# Nanobody edits against a bacterial PilZ domain-containing protein

The surface covered by this nanobody combined an exposed β-strand edge with neighboring loops, and carried acidic, basic and nonpolar side chains. It belonged to a bacterial PilZ domain-containing protein. All structures and binding outcomes described here were computational predictions, not measurements.

Target sequence: MSSDSRFTNNGEINHRTKPRIYEPFPAKVRGVDTNGEAFRIETVIDNLSTGGVYLRLAQPVEQGAKLFIMIRLSTAKSDEMPAPRVAARGVVLRAEPQPDGVYGLAIAFTRHRFLES

Starting nanobody: QVQLVESGGGLVQPGGSLRLSCAASGIIFTIRSAGWYRQAPGKQRELVARSMSDGRLYYADSVKGRFTISRDNDKSTVYLQMNSLKPEDTAVYYCNINYRSAVDGIIYGSWGQGTQVTVSS

Numbering ran sequentially along each chain, without an antibody numbering scheme. In the starting model, the nanobody's CDR3 paired with the target strand around Ala38 and Arg40, binder Arg32 and Arg100 formed salt bridges with target Glu37, and CDR2 lay against the target's Pro99, Asp100 and Gly101. Each mutant was compared with the parent sequence, meaning the best design up to that point.

## Y58H/R100S

Applied to the parent sequence, Y58H/R100S was predicted to disfavor binding. Binder Tyr58 in CDR2 had rested on target Pro99 and Asp100, while Arg100 in CDR3 had packed and paired charges with target Glu37. The mutant could not be placed reliably. Serine lacks arginine's reach and charge, and histidine offers a smaller, more polar ring, so either edit could have contributed.

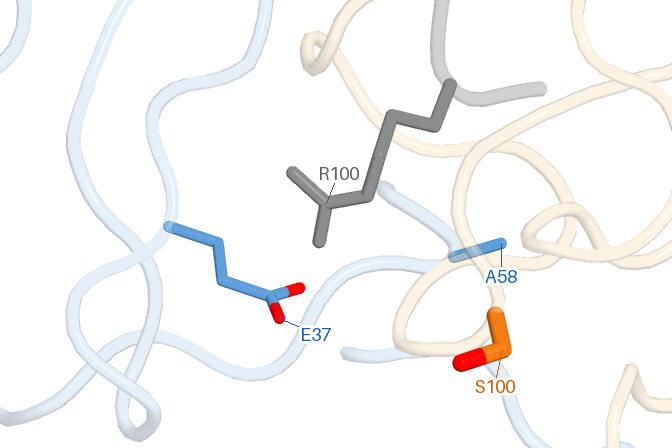
R100S near target Glu37 and Ala58, with the mutant overlaid on the parent's pose, the old side chain gray, the new one orange and target residues blue. Throughout, dashed lines are the polar contacts of just the one model drawn; the text goes by what most predictions agree on, which may be fewer bonds.

## Y108R/G109R

The Y108R/G109R mutant was predicted to lose affinity. In CDR3, Tyr108 had lain against target Arg40, and Gly109 had hydrogen-bonded to it backbone to backbone. No dependable pose emerged. Adding positive charge beside a target arginine may have been repulsive, and glycine's position may have had little room for a side chain.

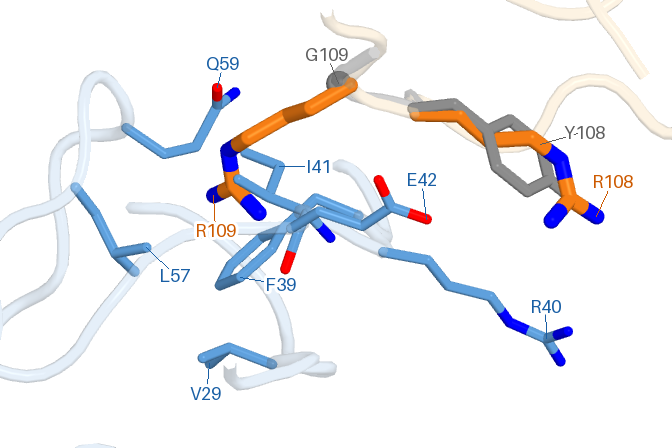
Y108R/G109R overlaid on the parent's pose, near target Phe39, Arg40, Ile41 and Glu42.

## R100H/I107M

For R100H/I107M, the model expected binding to fall. Binder Ile107 had packed against target Glu37 and Phe39 while its backbone bonded to Ala38 and Arg40. The mutant's placement was uncertain. Methionine lacks the β-branching that favors strand geometry, and a mostly neutral histidine would poorly replace binder Arg100's salt bridge to Glu37.

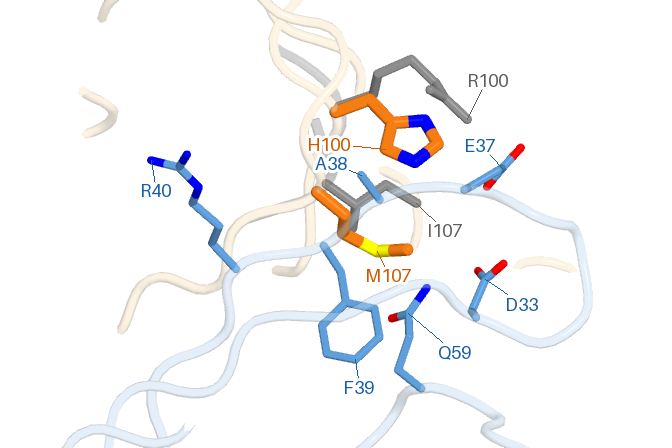
R100H/I107M overlaid on the parent's pose, beside target Glu37, Ala38, Phe39 and Arg40.

## R50K/Y58R

R50K/Y58R was predicted to weaken binding. In CDR2, Arg50 had only grazed target Ala58, whereas Tyr58 had covered target Pro99 and Asp100. The model found no convincing arrangement for the mutant. An arginine might seem suited to that aspartate, but losing the aromatic ring may have mattered more.

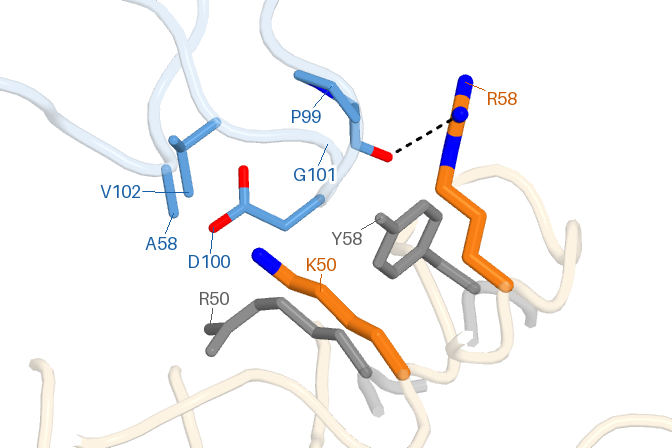
R50K/Y58R near target Ala58, Pro99, Asp100 and Gly101.

## R32H/I106W

The R32H/I106W mutant had lower predicted affinity. Arg32 in CDR1 had formed a salt bridge with target Glu37, and Ile106 in CDR3 had sat against target Ala38, Phe39 and Arg40. With no trustworthy pose, both lost charge and tryptophan's bulk remained possible causes. The starting sequence was still the parent.

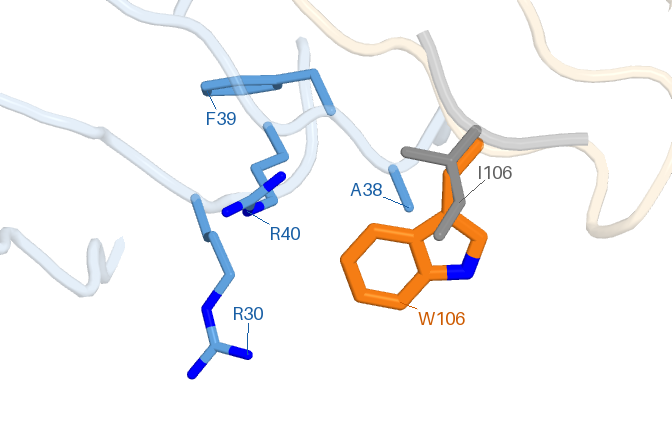
I106W beside target Arg30, Ala38, Phe39 and Arg40.

## S33T/Y58F

For S33T/Y58F, the model expected binding to rise. In CDR1, Ser33 had made no steady contact, but Thr33 just reached target Ala58. Binder Phe58 retained tyrosine's packing on target Pro99 and Asp100, suggesting that the hydroxyl was dispensable. Elsewhere, binder Arg50 gained a hydrogen bond to the target's Asp100 backbone, and Ile107 packed against target Gln59. Neither edit could be credited alone, and both entered the parent sequence.

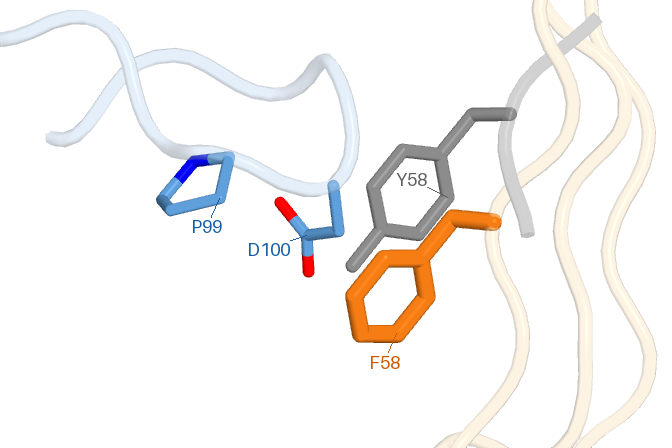
Y58F beside target Pro99 and Asp100.

## F58R/S110Y

Applied to the new parent, F58R/S110Y was predicted to disfavor binding strongly. It removed binder Phe58's ring from target Pro99 and Asp100, and enlarged CDR3 Ser110, which had brushed target Glu42. The pose became unreliable, as with the earlier arginine at binder position 58. This again suggested a need for the ring, although Tyr110 could also have interfered.

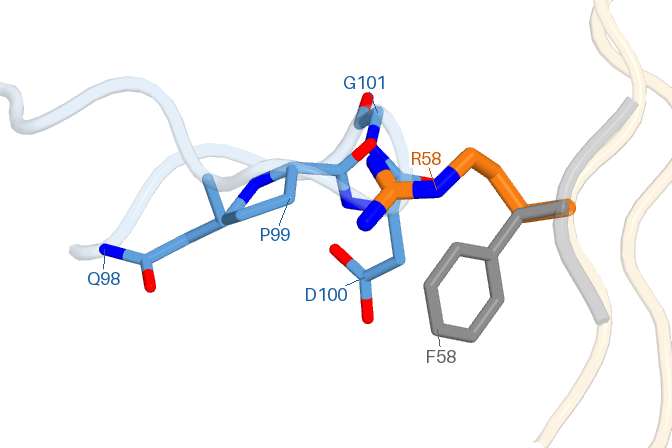
F58R overlaid on the parent's pose, near target Gln98, Pro99, Asp100 and Gly101.

## I107G/Y108I

The I107G/Y108I mutant was predicted to lose much of its affinity. Binder Ile107 had packed against target Glu37, Phe39 and Gln59, with Tyr108 resting on target Arg40. The mutant could not be positioned with confidence. Glycine can still form backbone hydrogen bonds, but it removes side-chain packing and may have loosened the strand, while isoleucine lacks tyrosine's flat face.

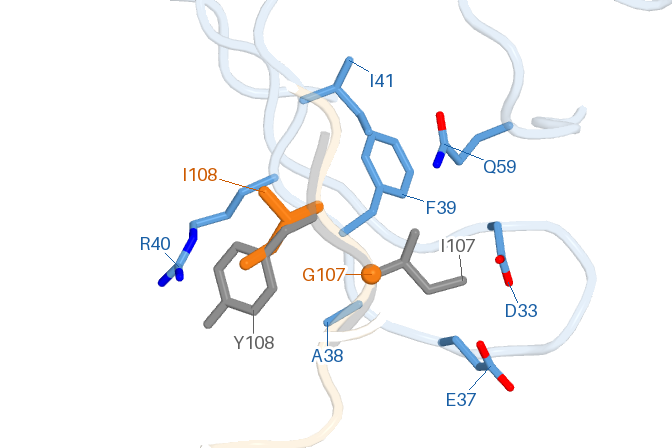
I107G/Y108I near target Glu37, Phe39, Arg40 and Gln59.

## R32K/G105L

For R32K/G105L, the model expected binding to rise sharply. Binder Lys32 preserved the salt bridge to target Glu37, and Leu105 in CDR3 lightly touched target Ala38, where glycine had made no steady contact. Binder Phe58 extended its packing to target Gly101, while Met52 lost contact with target Asp100. These modest shifts did not explain the size of the gain. Both edits were carried forward.

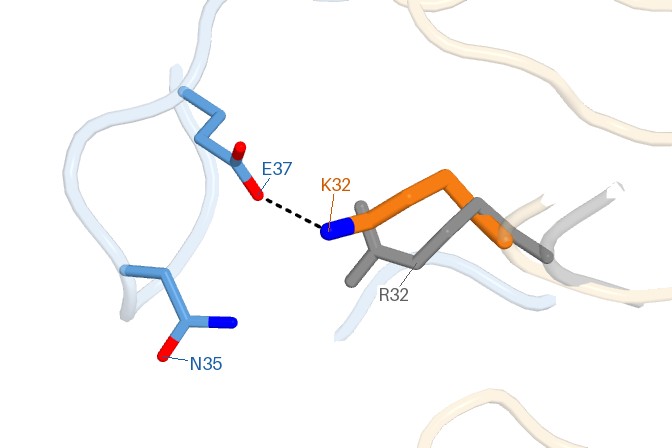
R32K beside target Asn35 and Glu37.

## I106L/Y108E

I106L/Y108E was predicted to weaken binding considerably. Binder Leu106 touched the same target residues as isoleucine had, Ala38, Phe39 and Arg40, and Glu108 replaced tyrosine's packing on Arg40 with a salt bridge. An exposed charge pair may have been worth less than an aromatic face against arginine, or leucine may have supported the strand less well.

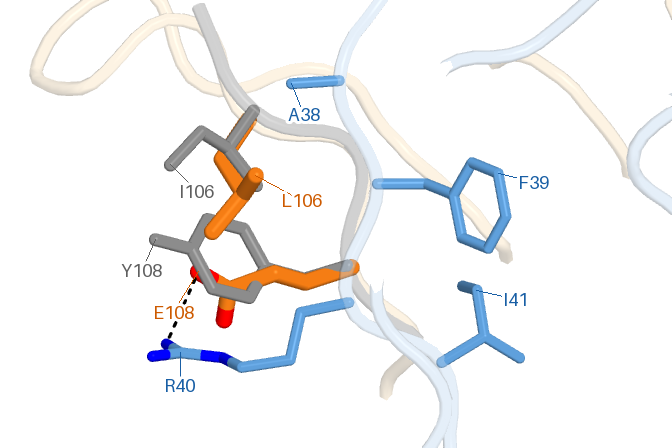
I106L/Y108E beside target Ala38, Phe39, Arg40 and Ile41.

## R56V/L105Y

The R56V/L105Y mutant had much lower predicted affinity. In CDR2, Val56 lost the light contact that arginine had made with target Tyr103. Binder Tyr105 skimmed target Ala38 just as leucine had. The contacts gave little explanation for so large a drop.

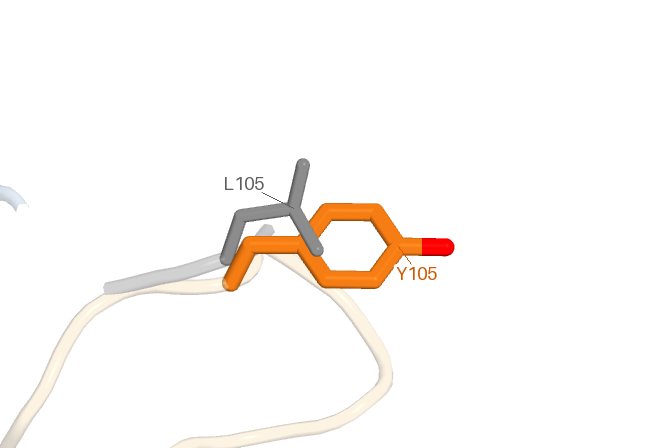
L105Y, with no target residue close enough to be drawn.

## F58Y/S101D

For F58Y/S101D, the model expected binding to fall. Binder Tyr58 kept target Pro99 and Asp100 but lost Gly101, and neither serine nor aspartate at CDR3 position 101 made steady contact. Binder Arg50 also lost its packing on target Val102. Binder Met52 regained target Asp100 and Asn98 hydrogen-bonded to target Gln59, evidently without compensating. The restored hydroxyl may have altered how the ring sat.

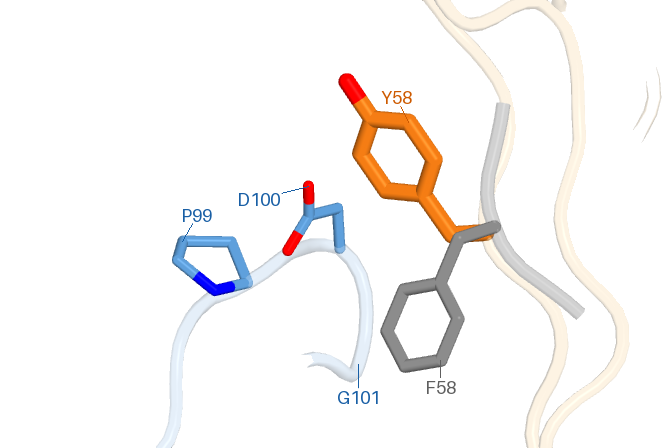
F58Y beside target Pro99, Asp100 and Gly101.

## K32R/R50W

Applied to the parent sequence, K32R/R50W was predicted to disfavor binding heavily. Binder Lys32 had paired with target Glu37. Arg50 had held target Asp100 through a salt bridge and a hydrogen bond to its backbone, and had packed on Val102. No credible pose remained. Since earlier designs had accommodated Arg32, the bulky, uncharged Trp50 was the likelier cause.

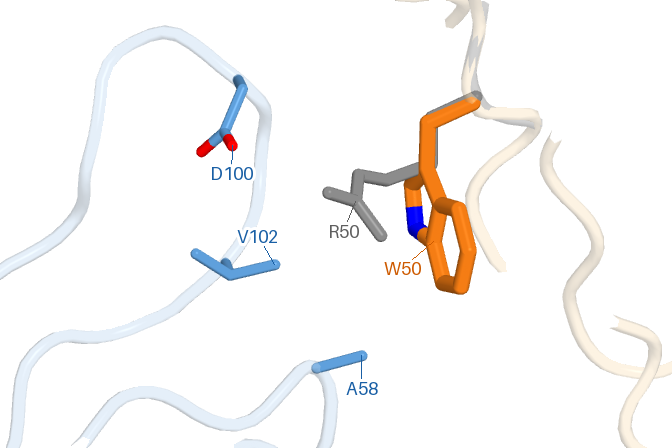
R50W overlaid on the parent's pose, near target Ala58, Asp100 and Val102.

## K32R/F58Y

The K32R/F58Y mutant was predicted to lose substantial affinity. Binder Arg32 still paired with target Glu37, and Gly109 recovered a backbone bond to target Arg40. However, Tyr58 again lost target Gly101, and Arg50 again lost target Val102. The repetition suggested that phenylalanine seated CDR2 better, while the contacts did not reveal any advantage of lysine over arginine.

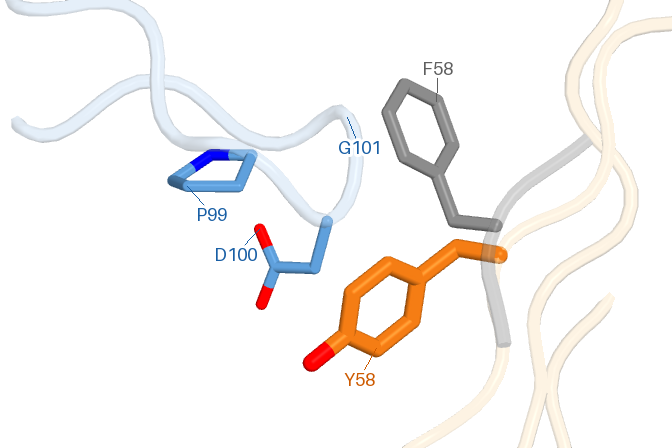
F58Y near target Pro99, Asp100 and Gly101.

## N98R/G109E

For N98R/G109E, the model expected binding to fall steeply. In CDR3, Asn98 had lightly touched target Ile41, Ala58 and Gln59, and Gly109 had grazed target Arg40 and Ile41. The mutant had no well-defined pose. Larger, charged side chains may have crowded this region. Both charges tried at binder position 109 had now accompanied predicted losses, pointing tentatively to size.

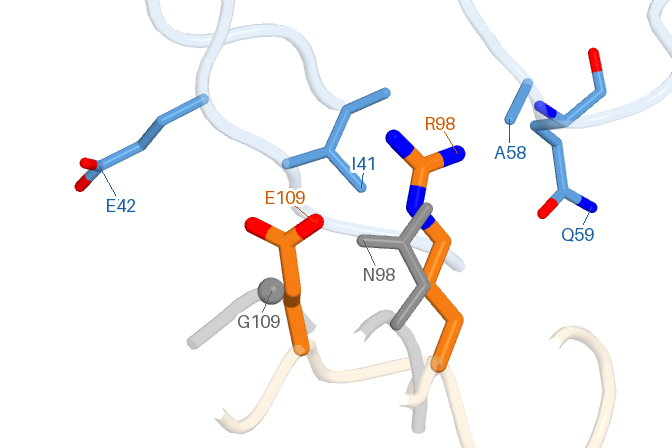
N98R/G109E near target Ile41, Glu42, Ala58 and Gln59.

## T33V/M52Q

T33V/M52Q was predicted to favor binding. Binder Val33, with a methyl in place of threonine's hydroxyl, turned a light touch on target Ala58 into packing. In CDR2, Met52 had packed on target Gly101, whereas Gln52 hydrogen-bonded to the backbones of target Ala58 and Gly101. Its amide appeared well suited to these exposed peptide groups.

Binder Arg56 and Asn98 gained hydrogen bonds to target Tyr103 and Gln59, respectively. Binder Arg50 shifted its packing from target Val102 to Gly101, and Phe58 lost target Pro99. The edits were not tested separately, and both joined the parent sequence.

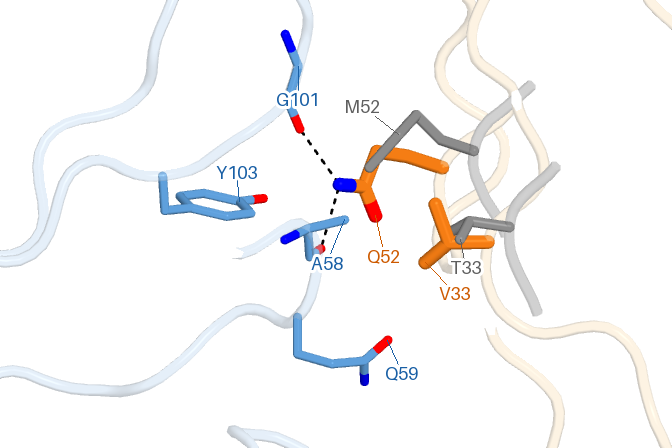
T33V/M52Q beside target Ala58, Gln59, Gly101 and Tyr103.

## V33L/I107T

The V33L/I107T mutant had far lower predicted affinity. Binder Leu33 only brushed target Ala58. Thr107 kept the backbone pairing and its contact with target Phe39, but lost isoleucine's packing on Glu37 and Gln59. In CDR2, Arg50 lost its packing on target Gly101, Gln52 its bond to Ala58, and Arg56 its bond to Tyr103. Leucine may have displaced that loop, while threonine's result suggested that β-branching needed nonpolar bulk alongside it.

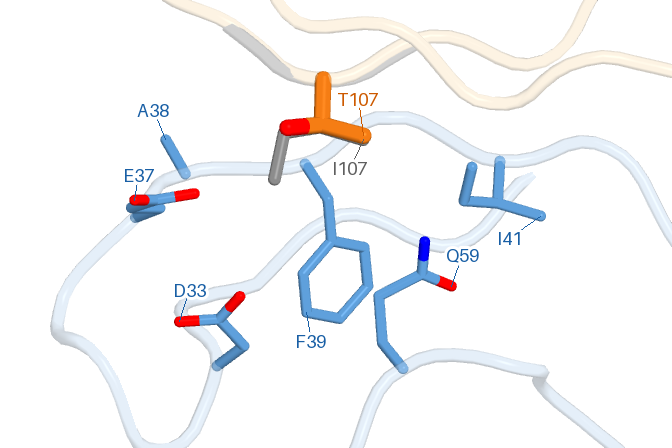
I107T near target Glu37, Ala38, Phe39 and Gln59.

## What this target wanted from a binder

The best design was the T33V/M52Q mutant, which differed from the start by R32K/S33V/M52Q/Y58F/G105L. It had a confidently modelled interface and was predicted to bind far better than the starting nanobody.

Final sequence: QVQLVESGGGLVQPGGSLRLSCAASGIIFTIKVAGWYRQAPGKQRELVARSQSDGRLFYADSVKGRFTISRDNDKSTVYLQMNSLKPEDTAVYYCNINYRSAVDLIIYGSWGQGTQVTVSS

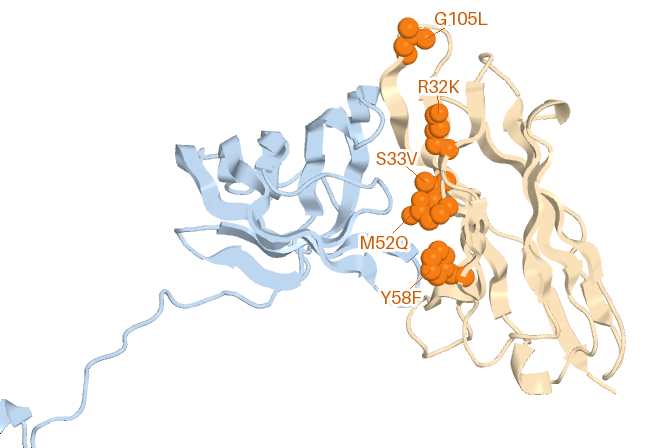
The final complex, with the target pale blue, the binder pale orange and side chains that differ from the start as orange spheres.

Along the target strand from Glu37 to Arg40, the predictions favored backbone pairing supported by nonpolar, β-branched Ile106 and Ile107, with aromatic Tyr108 against Arg40. They favored positive charge at both acidic sites: binder Lys32 and Arg100 at target Glu37, and binder Arg50 at target Asp100.

Across the loops, they favored compact Val33 against target Ala58, Phe58 against target Asp100 and Gly101, and the Gln52 amide facing target backbone. Binder Arg56 and Asn98 supplied hydrogen bonds to target Tyr103 and Gln59, and framework Leu47 packed on target Asp100. Leu105 belonged to the favored combination, although its role remained unclear.

Because all edits came in pairs, these preferences were inferences. The predictions argued against removing the positive charges, replacing binder Phe58 with tyrosine or a charged residue, disturbing the CDR3 isoleucines or Tyr108, and enlarging binder Val33, Asn98 or Gly109.